The target is a type II toxin-antitoxin system HicB family antitoxin from Lactobacillaceae.

Target sequence: MKYLYYALFTENEQGQYEVEFPDFSPHVATFGNNMSDALKMARDALSGYLLVLEDPDDSLPPTTPPGKITIPQNSLLIPIEVDTTLAREREENILVKKR

Starting minibinder: MKKVKVTIRLYKKGDINVAMLILQFPDGDPLQQFLGIKNEKDLEIAVKYFRRILKRYKDEIVEAKLVIGENFSDLDIPEKMWELIKEVQ

Predicted complex (target, then binder):
Amino acid sequence: MKYLYYALFTENEQGQYEVEFPDFSPHVATFGNNMSDALKMARDALSGYLLVLEDPDDSLPPTTPPGKITIPQNSLLIPIEVDTTLAREREENILVKKR
Amino acid sequence: MKKVKVTIRLYKKGDINVAMLILQFPDGDPLQQFLGIKNEKDLEIAVKYFRRILKRYKDEIVEAKLVIGENFSDLDIPEKMWELIKEVQ
């Protein structure tokens, strides 16, 4: 399944990014040393969160429309899309290769 | 080689209990994940989320520890996070 959620990227004085997903409970956040790294971290965090929720309970939070999300000062709203079928396959392949 | 170091850090940010998972790699930047836990359902999700990440590196972990902030008074969160630490040692 493909899912899209919006993440808030907040740049600090060192040019690093704190990433959070306003739609999630628990509130999920991650960190990247630059925009490219932060995008990778955001995809990983989103994939991990969705894989946990898909298995026992399919009550996923709705995606808040971007126009309804409050964007703090110095923050960017960035769409993050993941495919949980591909994410699940990658995790299974990692576990098999370690054997 | 087994060289990944794991820390789970618990602290309060305002009224929210924060669980921070830190993985330190020998040749790369650390992985840092933060979960804000407000209730028991959040805790259950956080435990599953951290367990999935730790399972990814299970055979590579050489050290795992739990660090509890001074103003952190919740008893259930530290207990559940300690169980995760024990699972990877």

All structures and binding outcomes here are computed predictions, with no experiment behind them.

Trial 1 makes the change F34->M in the binder's third strand, where F34 rests against target A29 and shares a backbone hydrogen bond with it. Our calculations indicate that the change is roughly neutral toward complex formation, so the starting design remains the incumbent, the best design so far. Methionine keeps both interactions and reaches target T30, while the binder's first helix loses some contacts. Backbone pairing, which either residue can supply, probably matters more here than the ring.

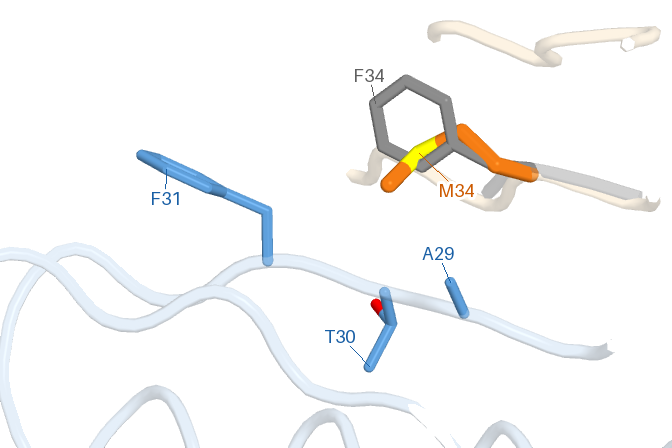
F34->M beside target A29, T30 and F31, with the old side chain gray, the new one orange and target residues blue. Throughout, dashed lines are the polar contacts of just the one model drawn; a bond that most other predictions lack is treated as absent in the text.

Trial 2 makes D42->N in the first helix. The aspartate hydrogen-bonds to target S25 and lies against P26. The binding outlook is strongly negative, and the variant cannot be placed reliably on the target. Asparagine has nearly the same shape but no charge, which suggests that the carboxylate itself matters.

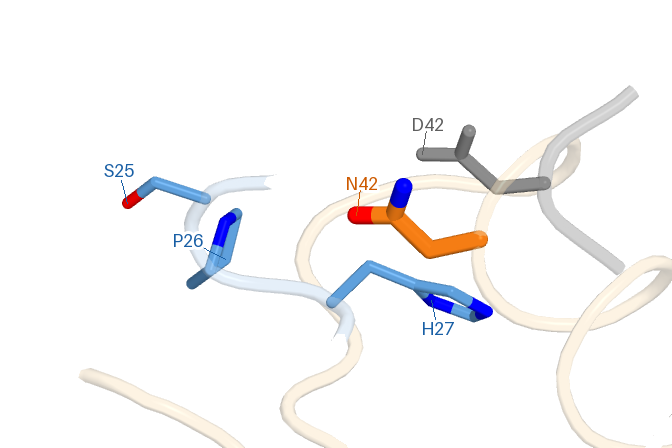
D42->N with target S25, P26 and H27.

Trial 3 turns to binder G36, whose backbone hydrogen-bonds to that of target H27. What is modeled is G36->M, and it appears to impair binding. The backbone bond survives and methionine touches H27. Elsewhere, binder K41 gains a salt bridge to target D58, and binder K55 leaves target L95. These contacts do not clearly explain the decline, but glycine may allow a backbone shape that other residues adopt less easily.

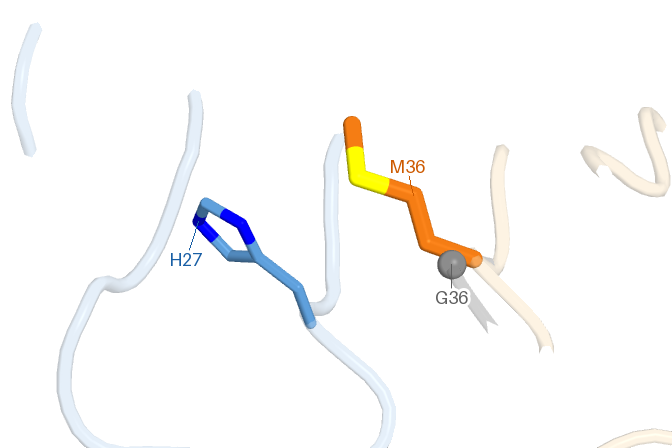
G36->M next to target H27.

Trial 4 makes L35->K, replacing a third-strand leucine that nestles against target P26 and V28. Against the incumbent, the variant is predicted to bind far more weakly. No dependable bound arrangement emerges. A likely reason is the cost of taking a charged group out of water and putting it on a nonpolar patch.

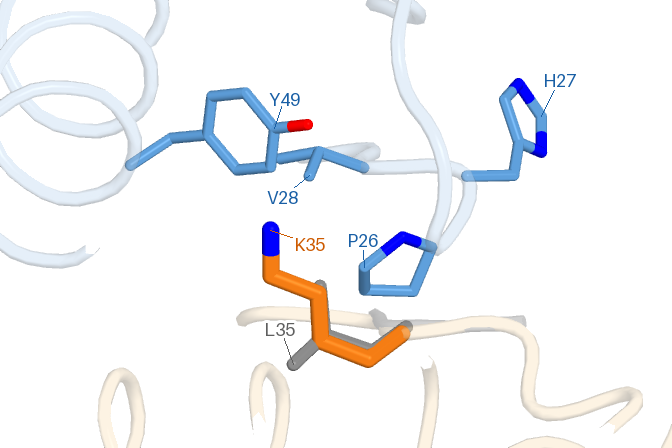
L35->K laid onto the earlier design's pose, with target P26, H27, V28 and Y49.

Trial 5 makes R56->E in the first helix. The arginine forms a salt bridge with target D44 and has a backbone hydrogen bond with target K98. According to the prediction, the variant binds worse than the incumbent. Glutamate loses both interactions and only grazes target I94 and K98. Reversing the charge presumably removes a useful attraction to the acidic D44.

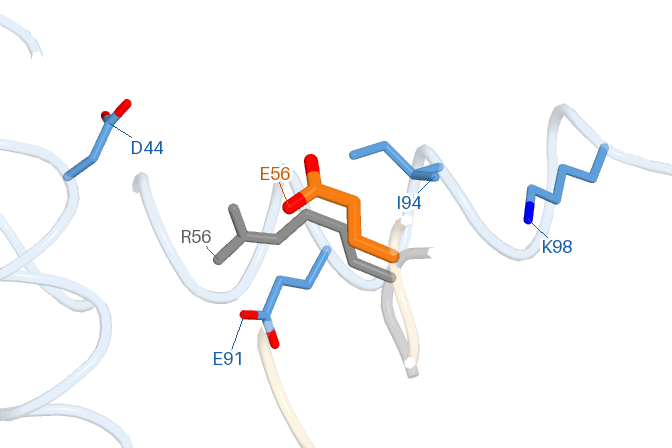
R56->E with target D44, E91, I94 and K98.

Trial 6 makes R52->V, one helical turn away. This arginine lies along target L51 and V52 and pairs with target E91. The computed call is that binding is sharply down. The model finds no trustworthy placement. Valine is probably too short to replace arginine's long nonpolar stem, and it cannot form the salt bridge.

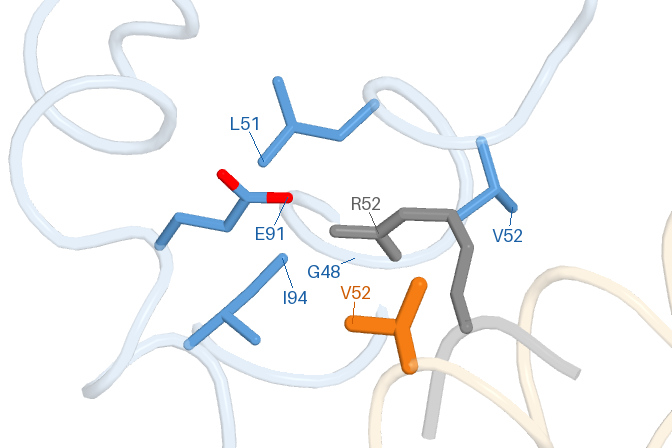
R52->V with target G48, L51, V52, E91 and I94.

Trial 7 combines D42->M/R52->N, altering the binder's contacts with target S25 and P26 and with target L51, V52 and E91. Our calculations indicate that the pair strongly disfavors complex formation. The bound geometry is uncertain. Both positions have already proved sensitive, so the loss of either charged side chain could be responsible.

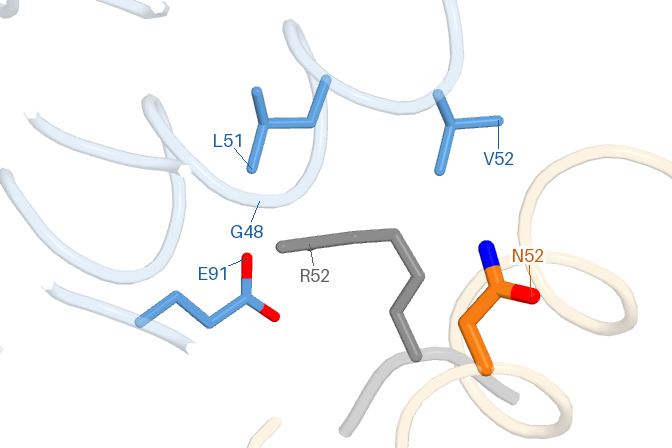
R52->N with target G48, L51, V52 and E91.

Trial 8 makes L31->K in the third strand, where leucine only brushes target D44. The binding outlook is likely positive, and this variant becomes the incumbent. Lysine settles against target M41, and binder K41 gains a salt bridge to target D58. That bridge also appears with G36->M, so it is unlikely to be the whole explanation. Lysine may suit this spot because its stem can meet methionine while its charge sits near an acidic surface, although it forms no salt bridge itself.

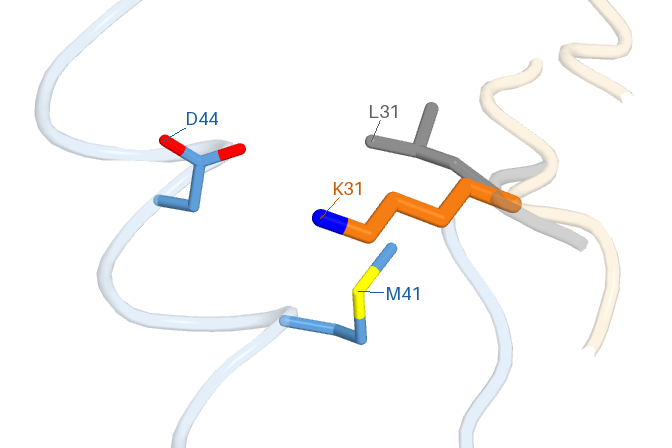
L31->K beside target M41 and D44.

Trial 9, with K31 carried forward, returns to binder G36 and its backbone bond to target H27. What is modeled is G36->S, and it appears to impair binding. The bond persists, while binder R52 shifts its packing from target V52 to E91. That even a small side chain does harm supports the idea that glycine's backbone freedom is useful here.

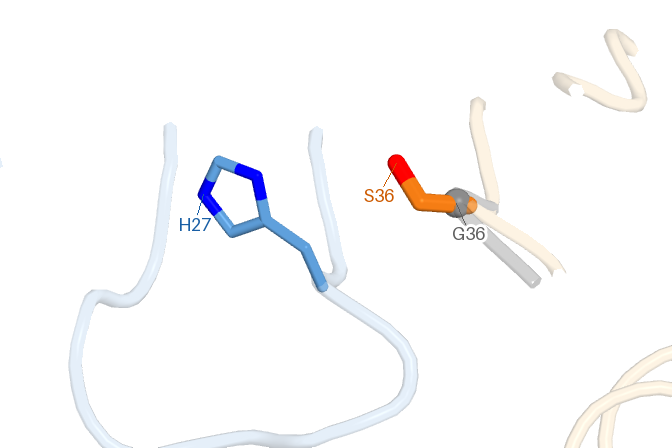
G36->S next to target H27.

Trial 10 makes D42->I, replacing the aspartate that meets target S25 and P26. Compared with the incumbent, this variant is expected to bind much more weakly. It has no convincing docked position. Isoleucine cannot make the side-chain hydrogen bond, and nonpolar bulk seems to be no substitute.

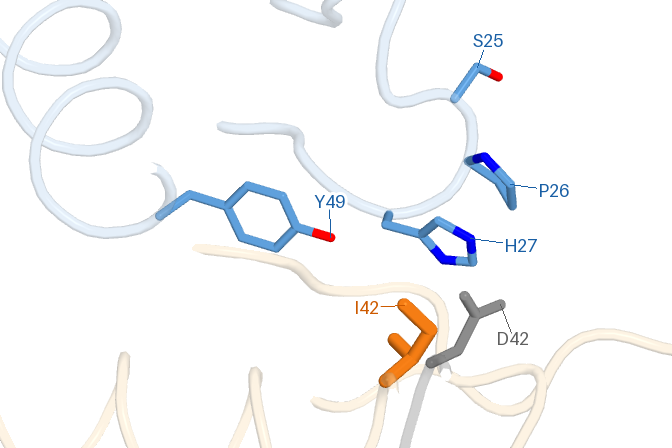
D42->I with target S25, P26, H27 and Y49.

Trial 11 makes D42->W at the same contact with target S25 and P26. According to the prediction, the variant binds far worse than the incumbent. Again the complex is poorly defined. The large ring may crowd the target loop, but since asparagine also fails, the missing carboxylate is the simpler explanation.

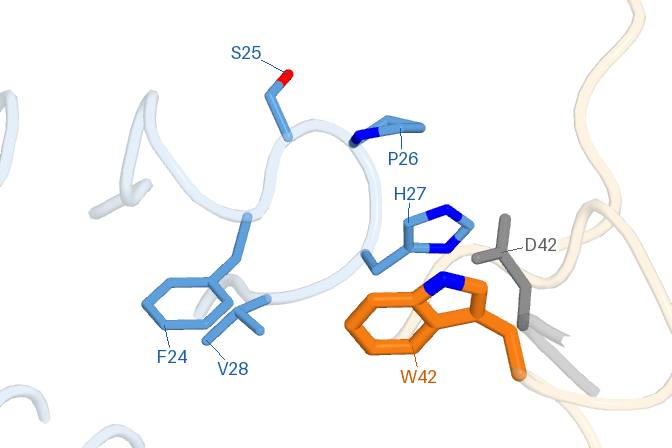
D42->W with target F24, S25, P26, H27 and V28.

Trial 12 combines D42->Y/I45->Q. Binder D42 contacts target S25 and P26, while binder I45 sits against target P26, Y49 and L53. The computed call is that binding is far down. Tyrosine leans on target H27, and glutamine hydrogen-bonds to target Y49 and touches V52. These new contacts apparently cannot make up for losing the aspartate and a hydrophobic side chain, though the two effects cannot be separated.

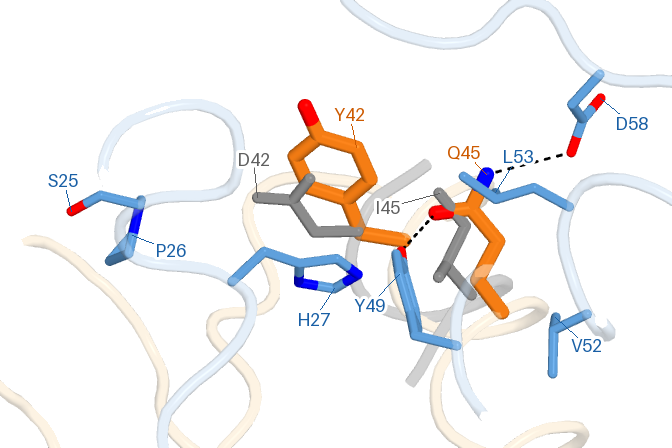
D42->Y/I45->Q with target S25, P26, H27, Y49, V52, L53 and D58.

Trial 13 combines I16->V/Y49->F. Binder I16, in the second strand, has no steady target contact, and binder Y49, in the first helix, lies against target G48 and Y49. Our calculations indicate that the pair favors complex formation, and both changes join K31 in the incumbent.

Valine now touches target P26, and phenylalanine adds target A45 to the tyrosine's contacts. The neighbors adjust too: binder Q33 reaches target M41 and A45, binder L35 reaches target Y49, and binder D42 leaves target S25 and P26. Removing the hydroxyl may let the ring sit better on a nonpolar face of the target helix, but neither change is tested alone.

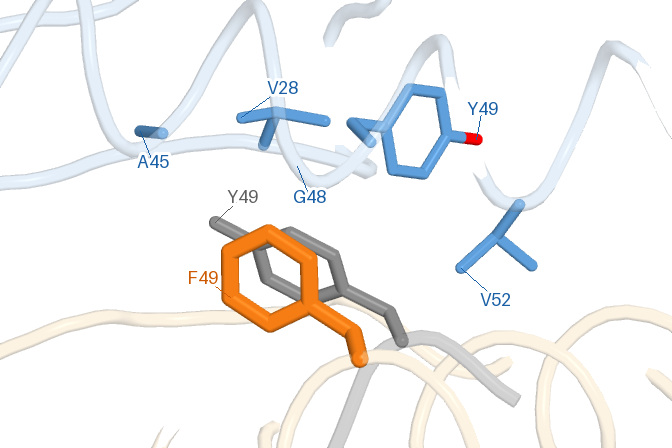
Binder Y49->F with target V28, A45, G48, Y49 and V52.

Trial 14 makes Q33->R in the third strand. The glutamine hydrogen-bonds to target T30 and touches M41 and A45. The predicted binding outlook is strongly negative. Arginine keeps the T30 bond and the A45 contact and forms a salt bridge with target D44, but it gives up M41. Binder V16, I45 and R56 also lose contacts. The new ion pair seems to come at the expense of the surrounding fit.

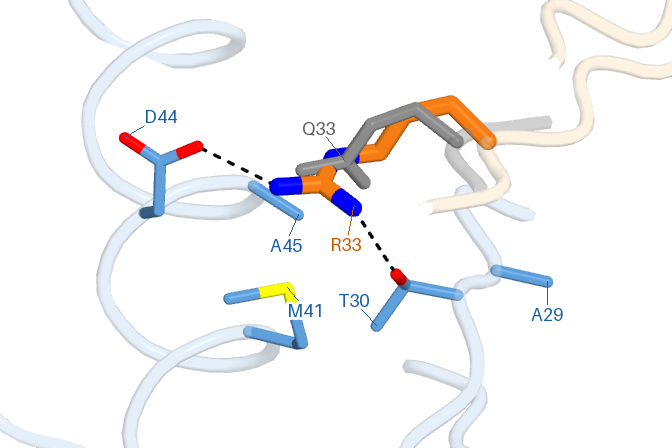
Q33->R with target A29, T30, M41, D44 and A45.

Trial 15 concerns binder D42, which in this incumbent touches target H27 and hydrogen-bonds to it. What is modeled is D42->P, and it appears to impair binding severely. No reliable complex results. Like the other replacements here, proline removes the carboxylate, and it may also distort the helix.

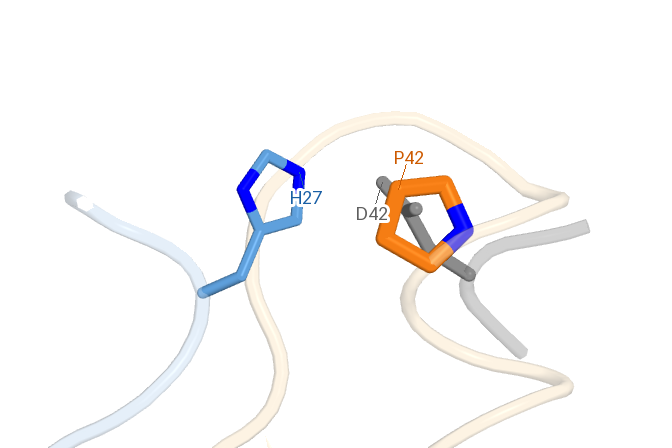
D42->P laid onto the earlier design's pose, with target H27.

Trial 16 combines D29->K/G36->A. Binder D29, in a loop, touches and hydrogen-bonds to target N33, and binder G36 pairs with the backbone of target H27. Set against the incumbent, the variant is predicted to bind far more weakly. Lysine still touches N33 but loses the hydrogen bond, while alanine keeps the backbone pairing and meets target P26. The earlier glycine replacements make alanine a suspect, though the lost hydrogen bond may contribute.

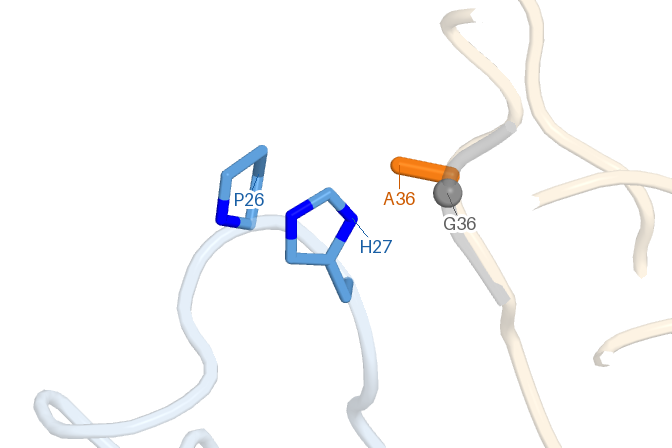
G36->A beside target P26 and H27.

Trial 17 makes V16->F, where valine touches target P26. According to the prediction, the variant binds about as well as the incumbent, which keeps its valine. Phenylalanine meets the same proline and finds no new partner, suggesting that this position tolerates extra bulk without profiting from it.

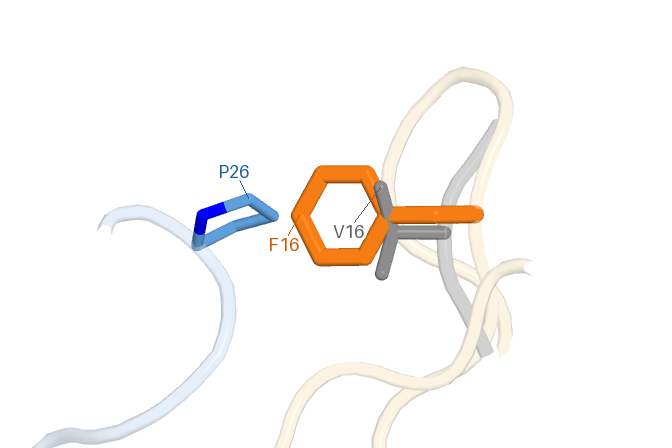
V16->F next to target P26.

Trial 18 makes Q33->Y, replacing the glutamine that bonds to target T30 and touches M41 and A45. The computed call is that binding is sharply up, and the variant becomes the incumbent. Tyrosine gives up the T30 bond, lies across target M41, D44 and A45, and hydrogen-bonds to D44. Its ring probably covers this part of the helix well while its hydroxyl satisfies the acid. The gain comes even though binder R56 loses a salt bridge to target E91 and binder D29 approaches the like-charged target D37.

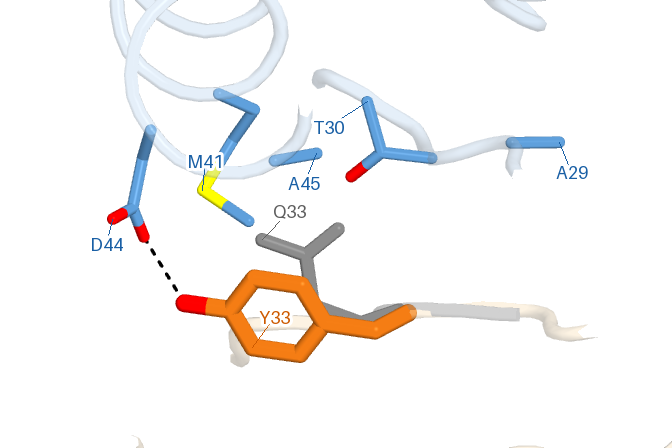
Q33->Y with target A29, T30, M41, D44 and A45.

Trial 19 combines Y33->K/E60->D. Binder Y33 covers target M41, D44 and A45, and binder E60, in a loop, forms a salt bridge with target K98. Our calculations indicate that the pair strongly disfavors complex formation. Aspartate retains the K98 bridge, while lysine pairs with target D44 and loses M41. The resemblance to Q33->R points to position 33, although a cost from E60->D cannot be excluded.

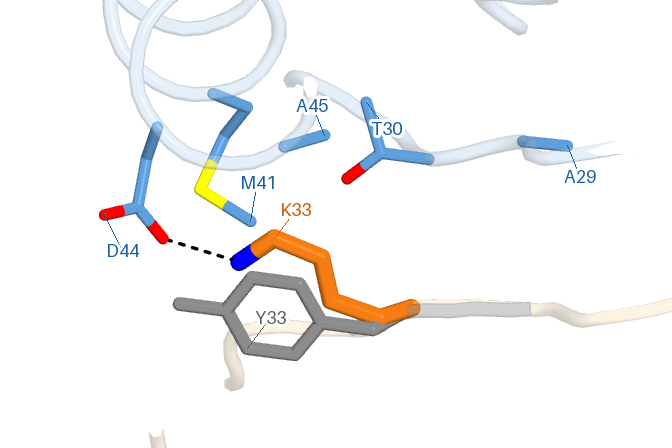
Y33->K with target A29, T30, M41, D44 and A45.

The best design overall comes from trial 18. It carries I16->V/L31->K/Q33->Y/Y49->F and is predicted to bind far better than the start, with a confidently modeled interface.

Final sequence: MKKVKVTIRLYKKGDVNVAMLILQFPDGDPKQYFLGIKNEKDLEIAVKFFRRILKRYKDEIVEAKLVIGENFSDLDIPEKMWELIKEVQ

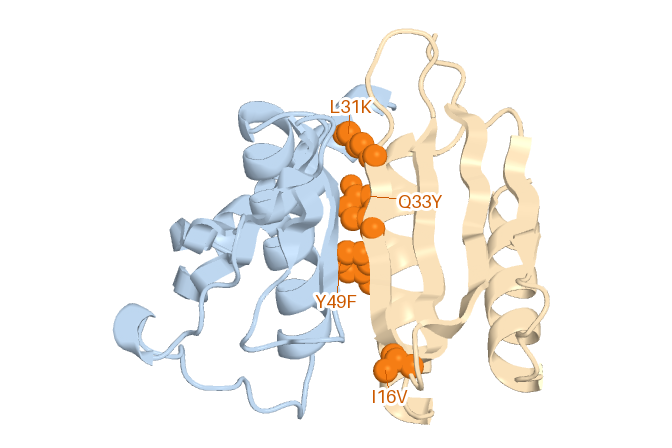
The final complex, with the target pale blue, the binder pale orange and the side chains that differ from the start as orange spheres.

The predictions favor a binder that pairs one strand with the target backbone from P26 to T30 and lays a helix against the target helix spanning D44 to L53. Along the binder strand, they favor lysine at 31 beside target M41, tyrosine at 33 over target M41, D44 and A45, nonpolar leucine at 35 against target V28, and glycine at 36. Position 34 accepts phenylalanine or methionine, and position 16 in the second strand accepts valine or phenylalanine.

On the binder helix, the predictions favor aspartate at 42 facing the target loop around H27, arginine at 52 for target L51 and E91, and arginine at 56 for target D44. Isoleucine at 45 and phenylalanine at 49 supply the nonpolar middle, though their support comes only from paired changes. The predictions disfavor replacing binder D42, adding a side chain at 36, putting a positive charge at 33 or 35, shortening and neutralizing R52, or reversing the charge at 56. A new salt bridge alone does not assure better predicted binding, especially when nearby packing is lost.